# A nanobody against a Brix domain protein

Our target was a probable Brix domain-containing ribosomal biogenesis protein from the Sulfolobaceae, possibly just one domain of it.

Here is the target sequence: MHIHRTRIVITSSRDPSIRTRNFLNVLTFVLPDSVKITRGKKSKIEIFERAINLGALYLLFVLAKNGNPLRIIVYDLESLSIKYFFKLSGLSLPSDYNVSLNQIKGHSNVCIKLNECDFLRDFLVDMNMYNLTNNCDVVVNSRLIHTNICELLFMLTTKNIKFLKMILEA

And here is the starting nanobody: QVQLVESGGALVQPGGSLRLSCAASGFTVSSYFMRWYRQAPGKEREWVAGMRPDGGRTSYEDSVKGRFTISRDDARNTVYLQMNSLKPEDTAVYYCNVLLGGLYWGQGTQVTVSS

Computed backbone of the complex, before any changes:
């Protein structure tokens, strides 16, 4: 039973669409030490309890409207309070780039070389994504679109294949 | 039934020390994530310190790190908060808390740090 401890638990609102489920899946590949828990009929309290029992530091909820992911809420499990609250104003998934999850699987070193979006610095640190090394399987490019609006673009370093884009608004 | 009773709050001078206790009943403190929160006048309740179950990993809010220590006595089923080098900004009602099928709070204990 003693396994490497989970840092981030990822889940959704109830009854997620296929698009939302695919977003959760790609998030488990790009967020280090993350695990998806299926929401099902579990209460929010029950999800907190499961995340705590896994030893997680953060619980990330993806909320959707009409089948489309719309918000990301990140709880700090030490304090049980919301630490980050983003609008997801744009989303391109691996399927939108004709990339299969098999191409992404096993590529675990995610690096942000330059972060143009200062308001995301603490979030990227807390998600264990802020990394200045040169040995990266995935590179994340941040681009400040407007005050408190950031585009994050994820690319496989081999062949510079784009596979995920998120536009986060604080 | 789950109960949490805080005690040990007092008036102390800046730089002083104080130990708070949270006596628990209805569950075993070593099996759950035990937390201390505080609420200063006119402010929202804020997290102070936590102790995870079995293995006992502790965590602290930045402003208290190095000054406060959370601990427990399993024989007494009690959680403590040792507060050293107290400052006026530590003045608050202190609460202990557990998440156990629901969120449970004690009634709180008043700490006042003043000359």
């Amino acid at each position: 039973m003693h396994i490497h401890r989970t840092r981030i638990v990822i889940t959704s609102s109830r009854d997620p669409s296929i698009r939302t489920r695919n977003f959760l899946n790609v998030l488990t590949f790009v967020l280090p030490d993350s695990v998806k828990i299926t929401r099902g009929k579990k209460s929010k309290i029950e999800i907190f309890e499961r995340a705590i029992n896994l030893g997680a530091l953060y619980l990330l909820f993806v909320l959707a409207k009409n089948g489309n992911p719309l918000r990301i809420i990140v709880y700090d499990l030490e304090s049980l309070s919301i630490k980050y609250f983003f609008k997801l104003s744009g989303l391109s998934l691996p399927s939108d780039y004709n990339v299969s999850l098999n191409q992404i699987k096993g590529h675990s070193n995610v690096c942000i070389k330059l972060n143009e979006c200062d308001f995301l610095r603490d979030f990227l640190v807390d998600m264990n994504m802020y990394n200045l090394t040169n040995n990266c399987d995935v590179v994340v490019n941040s681009r400040l679109i407007h005050t408190n609006i950031c585009e994050l673009l994820f690319m496989l370093t081999t062949k510079n294949i784009k596979f995920l884009k998120m536009i986060l608004e604080a | 039934q789950v109960q949490l009773v805080e005690s040990g709050g007092a008036l102390v001078q800046p730089g002083g020390s104080l130990r708070l206790s949270c006596a628990a009943s209805g569950f075993t403190v070593s099996s759950y994530f035990m937390r201390w929160y505080r609420q200063a006048p006119g402010k929202e309740r804020e997290w102070v310190a936590g102790m995870r179950p079995d293995g006992g990993r502790t965590s602290y809010e930045d402003s208290v790190k190095g000054r406060f220590t959370i601990s427990r006595d399993d024989a007494r089923n009690t959680v403590y908060l040792q507060m050293n080098s107290l400052k006026p900004e530590d003045t608050a009602v202190y609460y202990c808390n557990v998440l156990l099928g629901g969120l449970y709070w004690g009634q709180g204990t008043q700490v006042t740090v003043s000359s």

The site combined helix residues I45, F48, E49 and I52 of the target with its strand residue L80 and two loop stretches, G55 to L57 and L77 to S79. Numbering runs sequentially along each chain, with no antibody scheme.

All the structures and binding outcomes you will meet were computed, and none was measured. A script chose the mutations, always in the nanobody, and each trial built on the best design so far, which I'll call the parent.

## The base of CDR3

We began with N97→L, at a CDR3 asparagine that had no steady contact with the target. This mutation made the nanobody bind better in the prediction. The leucine just grazed the target's L80, while the nanobody's L99 stopped packing against target F48. A nonpolar side chain may have suited the neighborhood of L80, though so light a touch was thin evidence. L97 was carried forward.

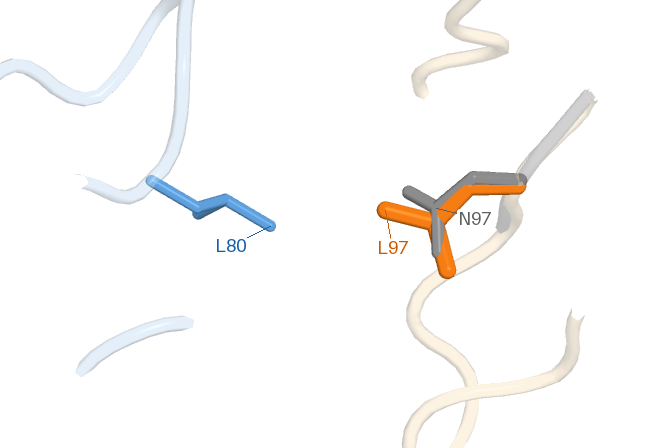
N97→L beside target L80, with the old side chain in gray, the new one in orange and target residues in blue. Each close-up shows one of several predicted models, with close polar atoms joined by dashes; the discussion ignores those that don't recur across predictions.

## Around the target's E78

Trial 2 was F33→Y in CDR1, where the phenylalanine rested against the target's I52 and E78. The variant's predicted binding fell far below the parent's. The tyrosine kept that packing and added a hydrogen bond to E78, but the nanobody's S59 no longer packed against that glutamate. Perhaps the extra hydroxyl disturbed an already close fit, so notice that a new hydrogen bond need not be a gain.

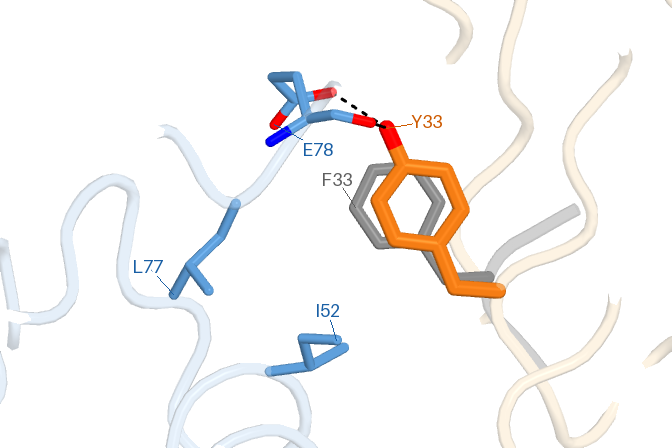
F33→Y with target residues I52, L77 and E78.

Next came R52→F in CDR2. This arginine formed a salt bridge with target E78 and a hydrogen bond to the backbone of target A56. With phenylalanine in place, the nanobody was expected to bind far worse. No reliable pose emerged. A phenyl ring offers neither a positive charge nor a hydrogen bond donor, which probably explains the loss.

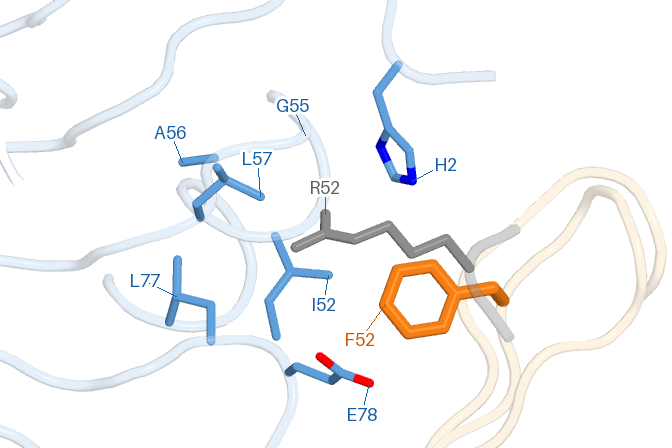
R52→F amid target residues including A56, L57 and E78.

Trial 4 brought S59→Y, replacing a CDR2 serine that lay against target E78 and hydrogen-bonded to it. The computed result was a large loss in affinity, and the variant could not be placed with confidence. Tyrosine also has a hydroxyl, but holds it much farther out, on a ring that may not have fitted here.

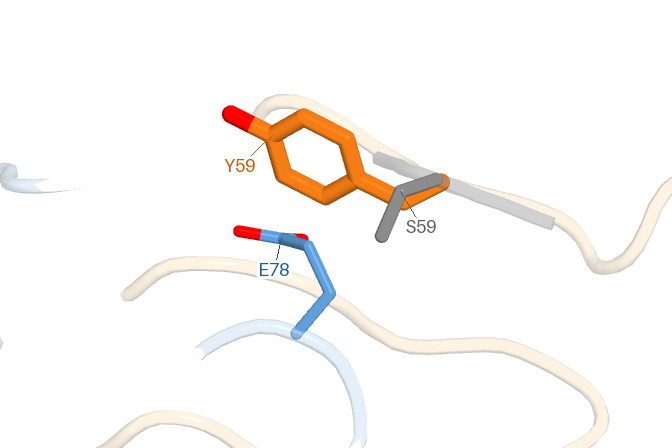
S59→Y laid onto the parent's pose, beside target E78.

## The flanks of CDR3

Trial 5 paired L97→V with G102→D. The leucine had brushed target L80, and the glycine had brushed I45 and E49. The prediction was that these mutations would leave the nanobody a far weaker binder than the parent. Valine made no steady contact, and aspartate only grazed I45. Shortening the leucine could have hurt, as could bringing an acid near the target's E49, but we couldn't separate the two.

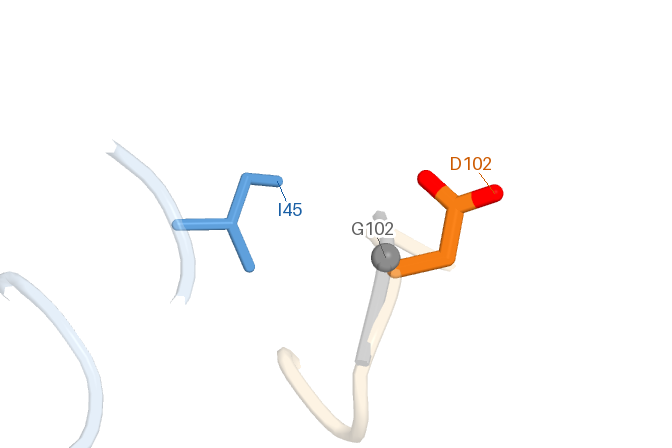
G102→D beside target I45.

## CDR2 and its neighbors

Trial 6 tried S59→Q, again at the serine that packed and hydrogen-bonded with target E78. The mutation made modelled binding far worse, and left no trustworthy pose. Glutamine can donate hydrogen bonds, so polarity alone was apparently not enough. Like tyrosine, it may have been too long for the spot.

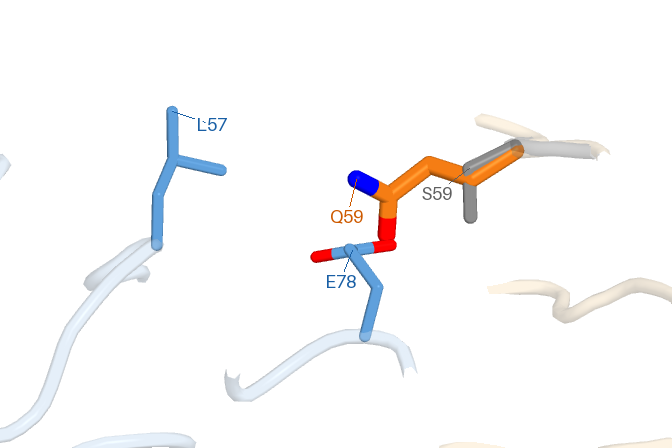
S59→Q laid onto the parent's pose, near target L57 and E78.

Then came P53→S, at a CDR2 proline with no stable target contact. This variant was predicted to underperform the parent by a wide margin. Serine made no stable contact either, so the contacts didn't explain it. One possibility is that proline's rigid ring shaped the loop that presented the nanobody's R52.

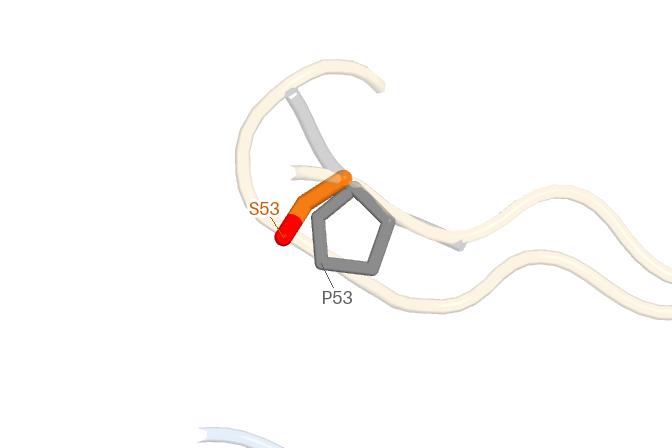
P53→S, with no target residue close enough to be drawn.

Trial 8 combined F33→S and R52→Y. The phenylalanine had packed on target I52 and E78, and the arginine had bonded to E78 and the A56 backbone. With both mutations in place, the nanobody was expected to bind much more poorly. Its pose was uncertain. Losing the arginine might have sufficed, as in trial 3, so we learned little about serine at 33.

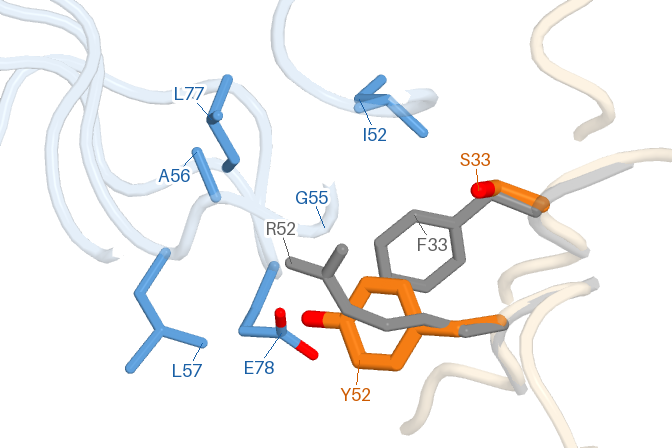
R52→Y and F33→S laid onto the parent's pose, near target I52, A56 and E78.

## Between the target's loops and its helix

In trial 9 we had S59→G and G101→R. The serine had bonded to and packed against target E78, while the CDR3 glycine made a backbone hydrogen bond to target E49. The variant came out with a large loss in predicted affinity and no dependable pose. Glycine at 59 removed the hydroxyl that held E78, a likely cost, but the arginine could have contributed too.

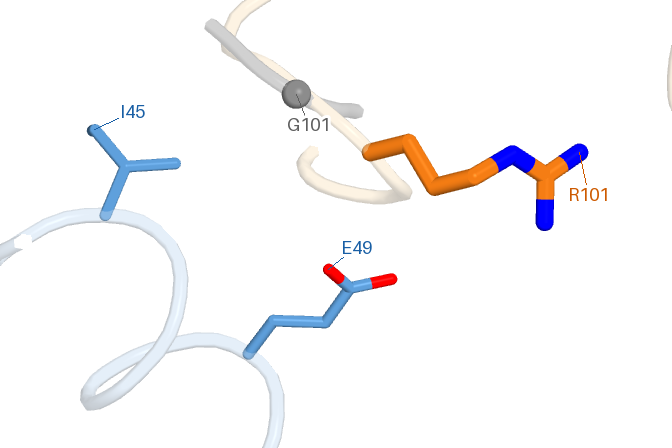
G101→R near target I45 and E49.

Trial 10 joined L100→Y and G101→K in CDR3. The leucine had only skimmed target E49, to which the glycine's backbone was hydrogen-bonded. According to the prediction, the pair would weaken binding greatly. Yet tyrosine still skimmed E49 and lysine kept the backbone bond, so the contacts gave no explanation. Added bulk or the loss of glycine's flexibility may have strained the loop.

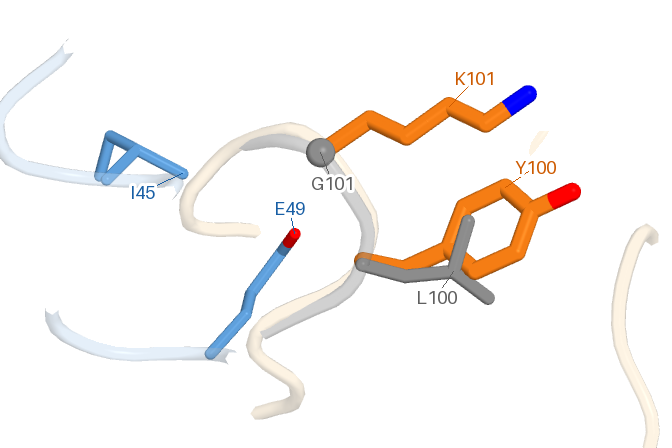
G101→K and L100→Y near target I45 and E49.

Trial 11 was R52→L with L100→M. The arginine had linked target E78 and the A56 backbone, and the leucine had lightly touched E49. These mutations made the nanobody bind far worse in the model, which found no convincing pose. Leucine, like the aromatic replacements at 52, could not form a salt bridge. That seemed the likelier cause, although the methionine was not tested alone.

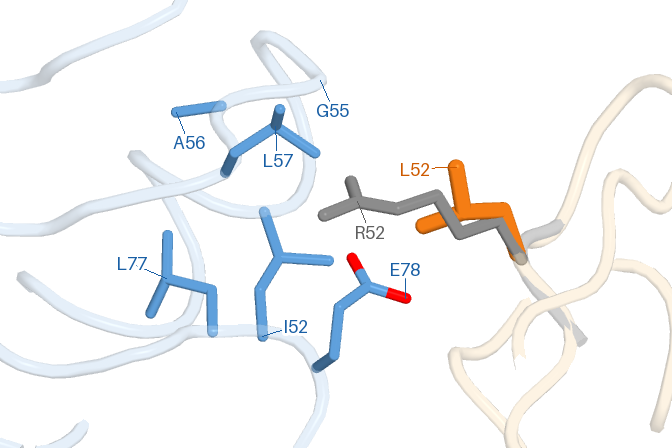
R52→L laid onto the parent's pose, near target A56, L57 and E78.

Trial 12 brought L99→M and L100→K. In the parent, L99 packed against target I45 and E49, and L100 just reached E49. The variant's predicted binding outperformed the parent's. Methionine kept the leucine's contacts, regained F48 and reached L80, while lysine only grazed E49. The longer, flexible methionine may have filled this largely hydrophobic patch better, and lysine's charge may have suited the nearby glutamate. Neither could take sole credit, and both were carried forward alongside L97.

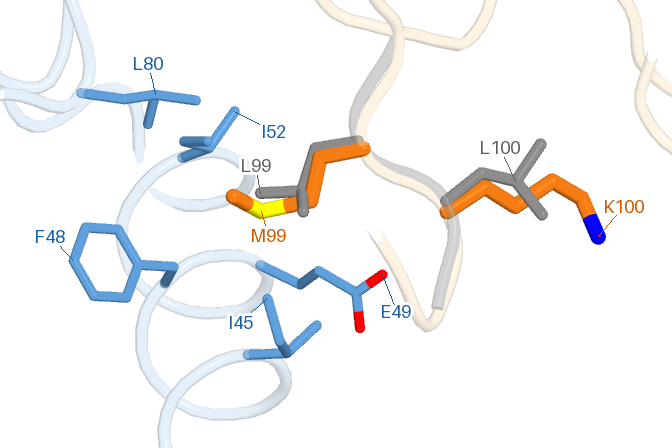
L99→M and L100→K with target I45, F48, E49, I52 and L80.

## The backbone of the target's loops

Trial 13 combined R35→Y and R52→H. In CDR1, R35 hydrogen-bonded to the backbone of target L77 and E78 and packed on L80; R52 held the E78 side chain and the A56 backbone. With these mutations, the nanobody was expected to bind far less well than the new parent. No pose could be trusted. Neither tyrosine nor the mostly neutral histidine has arginine's array of donors, so both attachments were probably compromised.

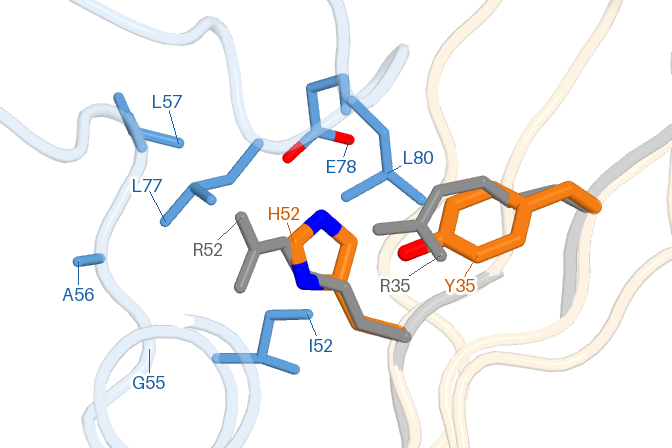
R35→Y and R52→H laid onto the parent's pose, near target A56, L77, E78 and L80.

Trial 14 made R35→H alone, at that same arginine bridging the target's L77, E78 and L80. The calculation returned a large loss in affinity, again without a secure pose. This time R52 was intact, so R35 appeared to matter in its own right. Histidine was probably too short to reach the backbone carbonyls that arginine had bonded to.

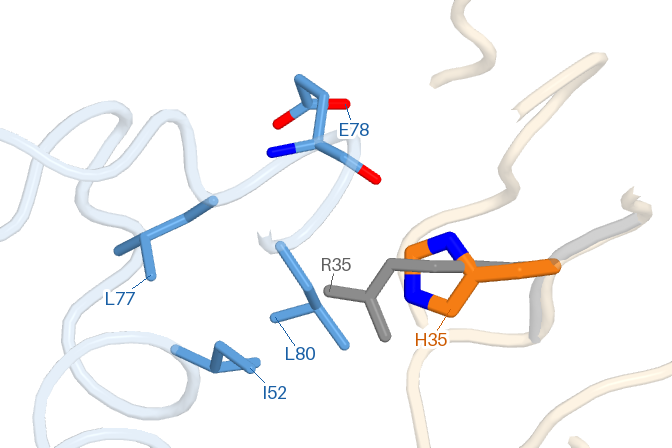
R35→H with target I52, L77, E78 and L80.

## The CDR3 glycines

Trial 15 paired G101→D with G102→N. G101 had its backbone hydrogen bond to target E49, and G102 lightly touched I45. The mutations were predicted to render the nanobody a weaker binder than the parent. Aspartate lost the hydrogen bond and merely brushed I45 and E49, while asparagine kept the slight contact with I45. Repulsion between aspartate and E49 was a reasonable suspect, though replacing either glycine could have reshaped the turn.

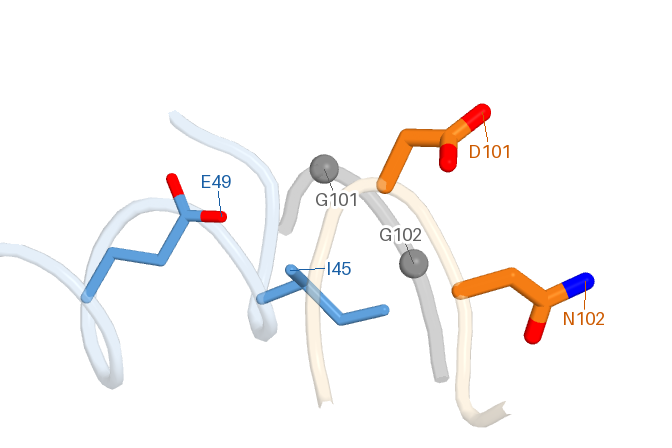
G101→D and G102→N near target I45 and E49.

Trial 16 tried M99→L with G101→R. The methionine had packed against target I45, F48, E49 and L80, and the glycine's backbone had bonded to E49. Together the mutations made predicted binding worse. Leucine lost F48 and L80, while arginine kept the backbone bond, and elsewhere the nanobody's R57 came close to the like-charged R5 of the target. The thinner packing fitted a role for methionine, but the new arginine or that repulsion might also have been responsible.

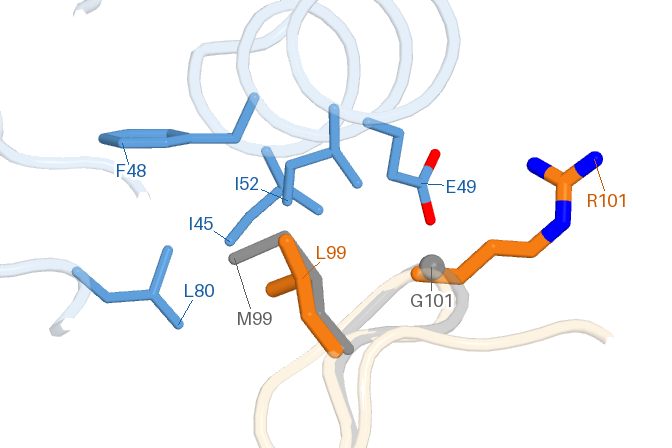
M99→L and G101→R with target I45, F48, E49, I52 and L80.

## The whole interface

The best design was the one from trial 12, carrying N97→L, L99→M and L100→K. It was predicted to bind far better than the starting nanobody, and its modelled interface was confident.

Here is its sequence: QVQLVESGGALVQPGGSLRLSCAASGFTVSSYFMRWYRQAPGKEREWVAGMRPDGGRTSYEDSVKGRFTISRDDARNTVYLQMNSLKPEDTAVYYCLVMKGGLYWGQGTQVTVSS

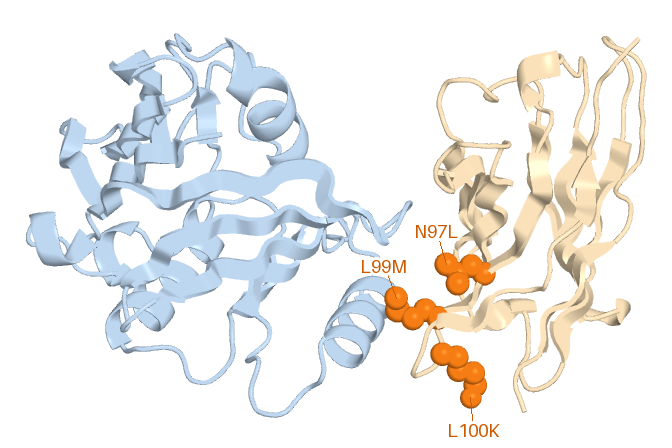
The final complex, with the target in pale blue, the nanobody in pale orange and the side chains that differ from the start as orange spheres.

So what did this target want? The predictions favored a close grip on its L77 to S79 loop: arginine at nanobody position 35 for the backbone, arginine at 52 for the E78 salt bridge and the A56 backbone, a small serine hydroxyl at 59, and phenylalanine at 33 against target I52 and E78. The framework's Y37 and W47 hydrogen-bonded to the same loop, though they were never varied.

On the helix side, the predictions favored leucine at 97 near target L80, and methionine at 99 across I45, F48, E49 and L80, together with lysine at 100. Glycine at 101 supplied a backbone bond to E49. Every variant that replaced G101 or G102 fared worse, although each carried another mutation as well.

The things to avoid, on these predictions, were trading away either arginine, enlarging S59, adding a hydroxyl to F33 and, more tentatively, placing acids near target E49. They also favored keeping the nanobody's P53, a reminder that a residue can matter without steadily touching the target.